The surface this nanobody covers is almost entirely helical. It belongs to a YlbF family regulator from a Bacillota bacterium and mixes hydrophobic side chains with glutamines and charged residues.

Target sequence: MIKEKAAELAAAIKESEEYKGLQSARARVKLDPNASDLLDRLQLLQEKIIGLQQQGQAITQEVVEELRTLEGQMQLNLTLRHMVESQQKFEDLMDGVNQILAETLN

Starting nanobody: QLQLVESGGGLVQAGGSMRLSCAASRNIVIWRVGWHRQAPGKQRELVAKIYLGFPYYADSVKGRFTISRDNTKNTVYLQMNSLKVEDTAVYYCAAAETYDSPPYWGQGTQVTVSS

Predicted starting complex, target first:
Amino acid sequence: MIKEKAAELAAAIKESEEYKGLQSARARVKLDPNASDLLDRLQLLQEKIIGLQQQGQAITQEVVEELRTLEGQMQLNLTLRHMVESQQKFEDLMDGVNQILAETLN
Amino acid sequence: QLQLVESGGGLVQAGGSMRLSCAASRNIVIWRVGWHRQAPGKQRELVAKIYLGFPYYADSVKGRFTISRDNTKNTVYLQMNSLKVEDTAVYYCAAAETYDSPPYWGQGTQVTVSS
């Protein structure tokens, strides 16, 4: 019963405008070479930062400047702006679902 | 593990400006960070979020509030301009490692806008 209701909820989420919009925005990024390159560079930088954190090391000034440069380039890319905004809308949907669960179970 | 400490709140006249700060006890440079607020008797609401330099604003504050971060200080800021009495609330800093993890919350800072 609980797992069946969870599957119904997941199906409803997948039919939402927020979910579909995010999937569409991600597809557009794959078709934009500049956007895809920026995301690849971001992923490599994130892996570097996570590695430093796992080693208990502070991020260096060089890493901070690299991130600042990349963020500036990403903000100028309209495809990435749209994708990040779409992701934010989906996150707001999921926050709402989680809030309902938390309120109901109190 | 993660502690968030807000500062910068207080009393301000309508039309005024105020800057809130949120200091994190650990590195949150790749985290989603934002500000929420709760007025007396109302539900807590999103004010602004920032992720990798991409800001997002509630409609009620667009054009008046600016979120930013300083990764060298591990600090997130909320610059609030053209303040209105309706902006009176306790403002909370929130940070989440991923979109689907529970956020960490600060203790809150009171902002009071008088007419």

Residues are numbered sequentially along each chain, without an antibody numbering scheme. All structures and outcomes here are computed predictions, and none comes from an experiment. Each candidate is compared with the parent sequence, the best design so far, and mutations are always in the binder.

Gly53Ser/Tyr56Asp, both in CDR2, leaves the modelled interaction about the same. Ser53 keeps the backbone hydrogen bond to target Gln75, adds a side-chain bond to it and touches target Glu71. Asp56 replaces a hydrogen bond to target Asp92 with a nearby like charge, so a gain and a penalty may cancel.

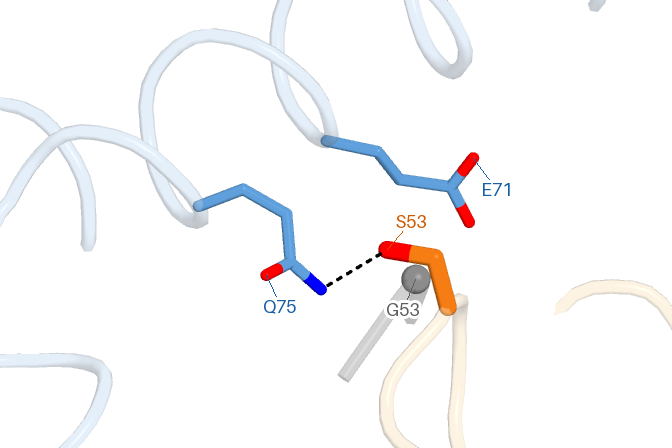
Gly53Ser beside target Glu71 and Gln75, with the old side chain gray, the new one orange and target residues blue. Throughout, dashed lines are the polar contacts of just the one model drawn; the description keeps to bonds found in a majority of the models.

Asn27Asp/Tyr56Met makes little difference to the modelled interaction. In CDR1, Asp27 still touches target Ile59 and keeps a backbone hydrogen bond to target Gln53. Met56 rests against target Gln88 and Asp92 without tyrosine's hydrogen bond, while binder Gln43 gains one to target Gln99.

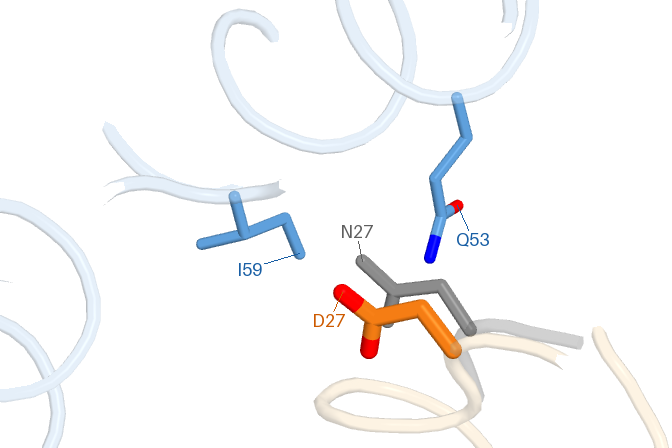
Asn27Asp with target Gln53 and Ile59.

With Lys49Tyr/Leu52Arg, the modelled interaction gets weaker. In the parent sequence, these CDR2 residues form a salt bridge with target Asp92 and a hydrophobic contact with target Leu42, respectively. Disturbing either could be costly, but the candidate has no reliable predicted placement to inspect.

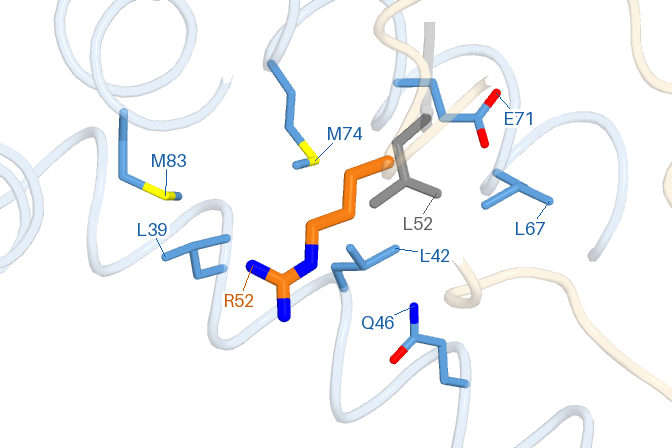
Leu52Arg among target residues including Leu42, Leu67 and Met74.

Arg32Tyr/Tyr99Arg holds the modelled interaction roughly level. Position 32 in CDR1 loses its salt bridge to target Glu91, but Arg99 in CDR3 forms one, despite approaching the like charge of target Arg26. One loop may be covering for the other.

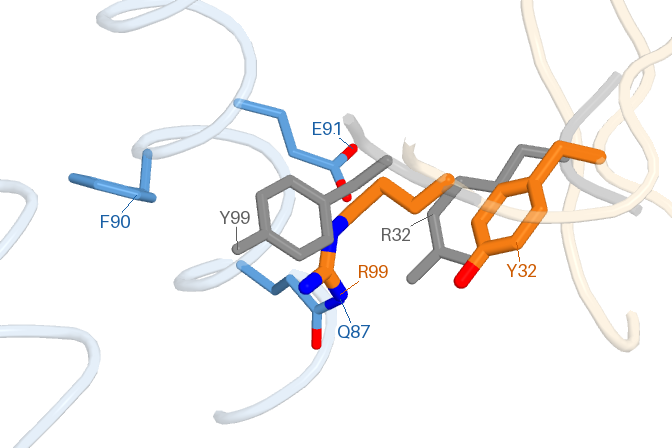
Tyr99Arg and Arg32Tyr with target Gln87, Phe90 and Glu91.

Arg32Tyr/Lys49Ser makes the modelled interaction far weaker. It removes the positive partners of both target Glu91 and Asp92, and the binder can no longer be placed with confidence. This acidic patch probably needs some opposing charge.

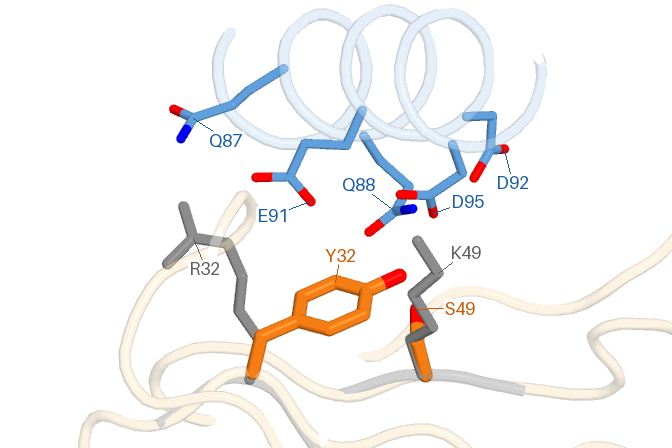
Lys49Ser and Arg32Tyr, laid onto the parent's pose, near target Gln88, Glu91 and Asp92.

The modelled interaction is essentially unchanged by Asn27Ile/Leu52Tyr. Ile27 lies against target Ile49 and Gln53 without the former backbone hydrogen bond, and the larger Tyr52 reaches target Leu39 and Met74 as well as Leu42. Losses elsewhere may offset this packing: binder Ile30 leaves target Ile50, and binder Tyr56 loses its hydrogen bond to target Asp92.

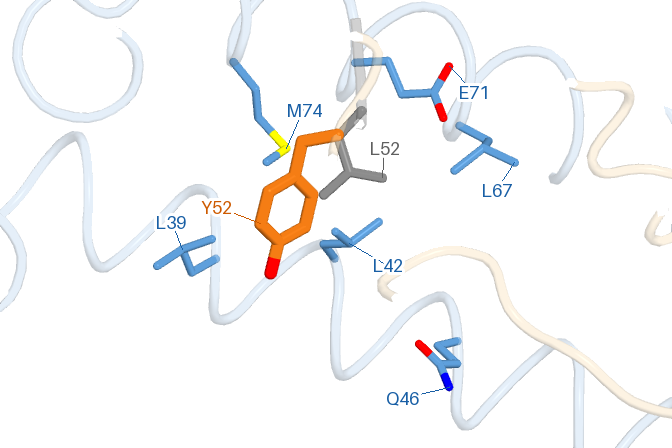
Leu52Tyr with target residues including Leu39, Leu42 and Met74.

Leu52His/Phe54Asp gives a far weaker modelled interaction. In the parent's CDR2, Leu52 touches target Leu42, and Phe54 nestles among target Met74, Gln75, Leu80, Arg81 and Val84. Burying a carboxylate in that largely nonpolar site is probably expensive, though no dependable pose emerges and His52 may share the blame.

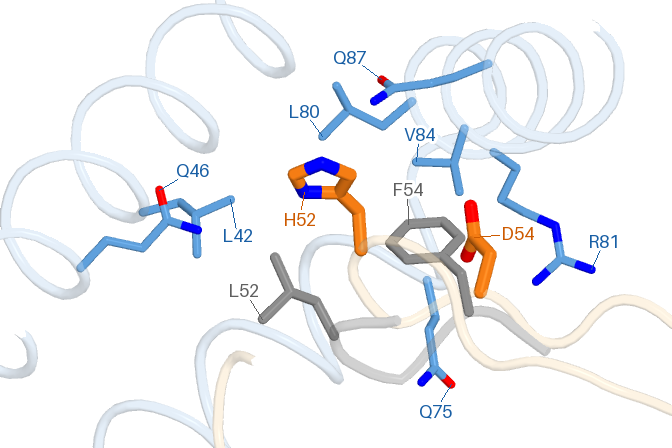
Phe54Asp and Leu52His, laid onto the parent's pose, near target Leu42, Leu80, Arg81 and Val84.

With Tyr51Trp/Tyr99Ser, the modelled interaction gets far stronger, and this candidate becomes the parent sequence. Tyr51 in CDR2 only grazes target Gln46, whereas tryptophan's broader ring system meets target Leu42 and Val84. Ser99 still touches target Glu91. Binder Leu52 also gains contact with target Leu67, and binder Tyr56 with target Lys89. Better hydrophobic filling by Trp51 is a plausible explanation, but neither mutation is tested alone.

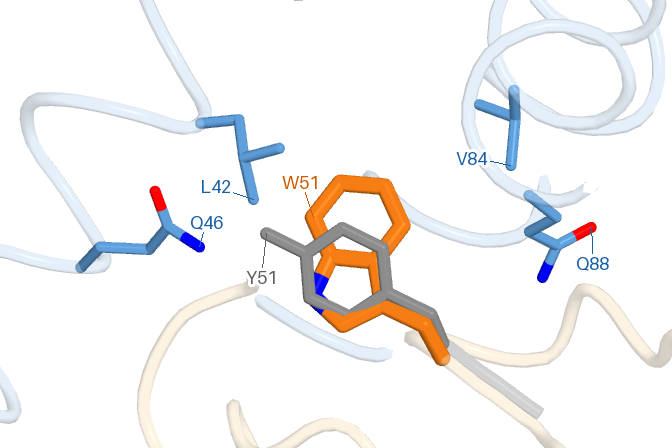
Tyr51Trp with target Leu42, Gln46, Val84 and Gln88.

Ile30Leu/Gly53Ser yields a modelled interaction on a par with the new parent's. Ser53 again adds contacts with target Glu71 and Gln75, but Leu30 in CDR1, branched differently from isoleucine, misses target Ile50. Binder Val29 and Leu52 also leave target Leu67, although Leu52 picks up target Met74. The changes appear to balance.

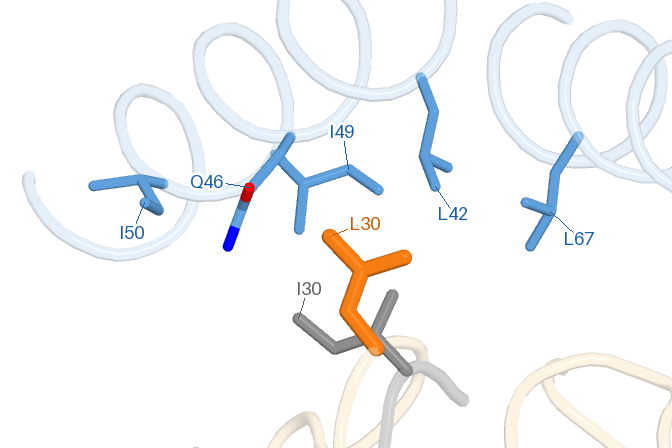
Ile30Leu with target residues including Gln46, Ile49 and Ile50.

Asn27His/Arg32Asn weakens the modelled interaction. His27 preserves the contacts with target Gln53 and Ile59, but the short, neutral Asn32 cannot form the salt bridge to target Glu91. The binder shifts, and its Trp51 loses target Leu42. Removing a positive charge without replacement is a likely contributor.

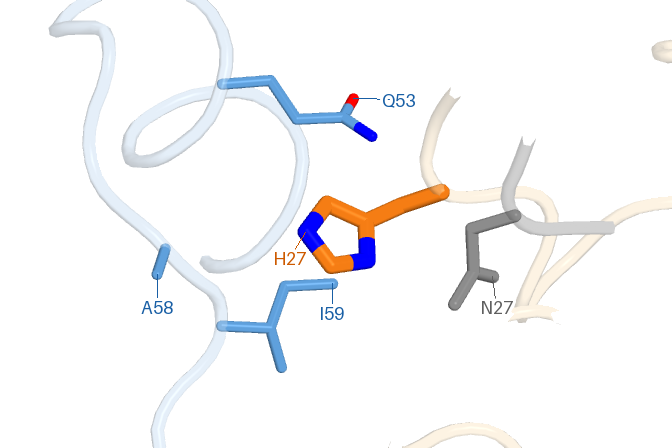
Asn27His with target Gln53, Ala58 and Ile59.

Under Leu52Lys/Tyr56Gln, the modelled interaction becomes far weaker. Lys52 brings a charge against target Leu42 and Met74 and gives up target Leu67 and Glu71. Gln56 retains only target Gln88, losing Lys89 and the hydrogen bond to Asp92. Binder Lys49 and Trp51 lose contacts too, suggesting that the pair unsettles much of CDR2.

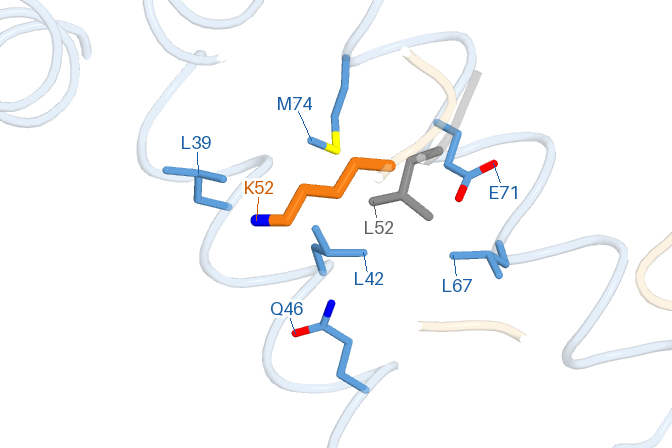
Leu52Lys with target residues including Leu42, Leu67, Glu71 and Met74.

Val29Leu/Gly53Ser strengthens the modelled interaction, and both mutations join the parent sequence. Leu29 in CDR1 keeps target Leu67 but leaves target Ile49. Ser53 makes backbone hydrogen bonds to target Glu71 and Gln75, plus a side-chain bond to the latter. These bonds may help, but Ser53 also appears in two level candidates, so any benefit seems to depend on the accompanying mutation.

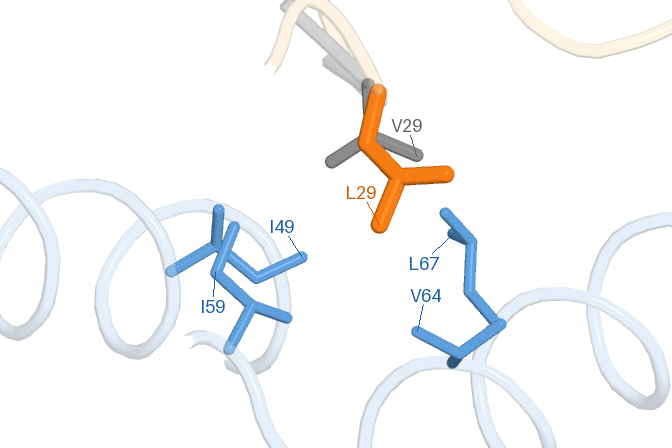
Val29Leu with target Ile49, Ile59, Val64 and Leu67.

Arg32His/Tyr56Lys leaves the modelled interaction much as it is. His32 loses the salt bridge to target Glu91, while Lys56 pairs with both target Glu91 and Asp92. Several other contacts rearrange, but once more a relocated positive charge appears to compensate.

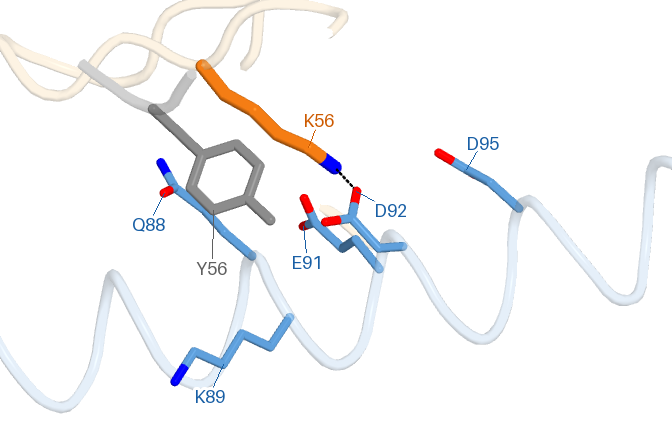
Tyr56Lys with target residues including Gln88, Glu91 and Asp92.

With Trp31Tyr/Lys49Glu, the modelled interaction is far weaker. Position 31 in CDR1 has little contact with the target before or after. The parent's Lys49, however, hydrogen-bonds to the backbone of target Gln88 and now pairs with target Glu91. Glu49 turns that attraction into repulsion, the more likely cause.

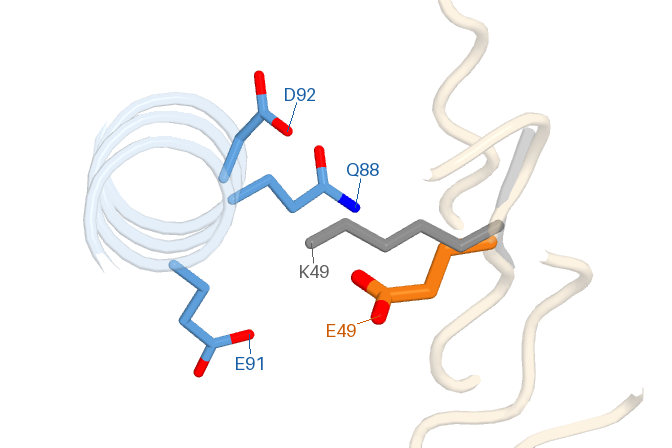
Lys49Glu with target Gln88, Glu91 and Asp92.

Arg26Asp/Ser99Thr has no appreciable effect on the modelled interaction. Binder position 26 in CDR1 merely brushes target Gln53 with either charge, and Thr99 touches target Glu91 as serine does. A charge reversal seems tolerable at this fringe of the interface.

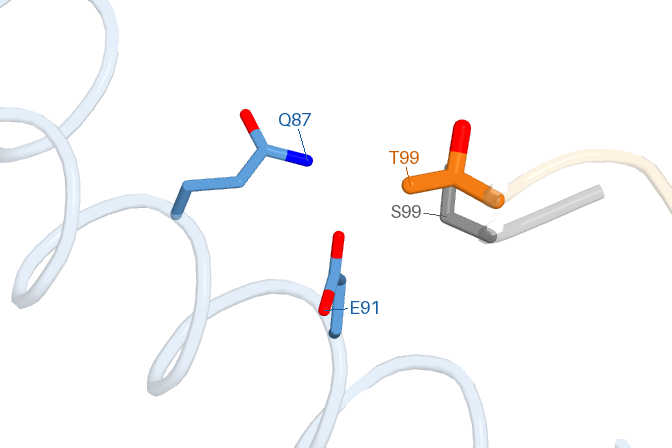
Ser99Thr with target Gln87 and Glu91.

The modelled interaction gets weaker with Phe54Leu/Glu97Leu. Leu54 keeps target Met74 and Val84 and the backbone hydrogen bond to target Gln88, but no longer reaches target Gln75 or Arg81. Binder Tyr56 also loses packing against target Asp92. Position 97 in CDR3 is peripheral either way, so the missing aromatic ring is the likelier explanation.

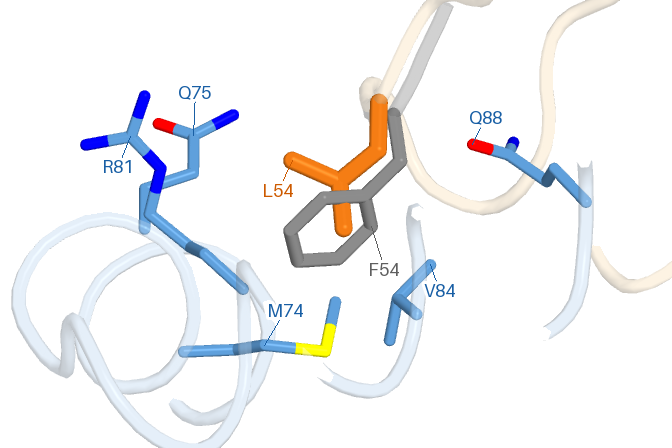
Phe54Leu with target Met74, Gln75, Arg81, Val84 and Gln88.

The best design overall carries Val29Leu/Tyr51Trp/Gly53Ser/Tyr99Ser. Its modelled interaction is far stronger than the starting nanobody's, and its interface is predicted with moderate confidence.

Final sequence: QLQLVESGGGLVQAGGSMRLSCAASRNILIWRVGWHRQAPGKQRELVAKIWLSFPYYADSVKGRFTISRDNTKNTVYLQMNSLKVEDTAVYYCAAAETSDSPPYWGQGTQVTVSS

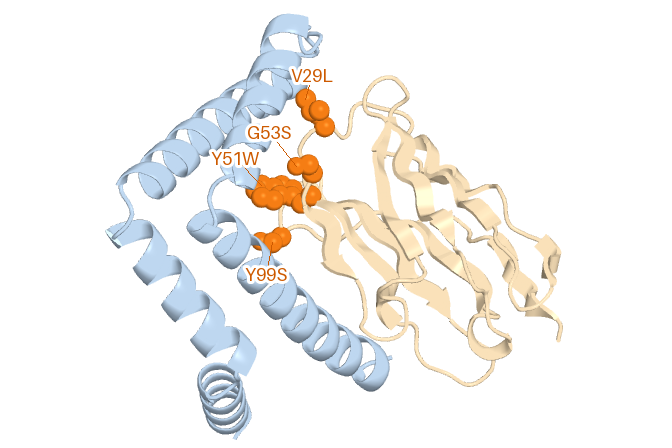
The whole final complex, with the target pale blue, the binder pale orange and side chains that differ from the start as orange spheres.

For this target, the predictions favor a binder built around CDR2. Large aromatic side chains at 51 and 54 and a hydrophobic one at 52 cover the patch around target Leu42, Met74 and Val84, while serine at 53 supplies hydrogen bonds at its edge. In CDR1, aliphatic residues at 29 and 30 extend the packing to target Leu67, Ile49 and Ile50.

Opposite target Glu91 and Asp92, the predictions favor positive charge and hydrogen-bond donors: binder Lys49, Arg32 and Tyr56, with a basic residue at 56 or 99 apparently able to stand in for Arg32. Binder positions 26, 27 and 99 accept varied side chains. The changes to avoid, each inferred from paired mutations, are replacing Lys49, removing Arg32 without compensation, putting charge at 52 or 54, and shrinking Phe54.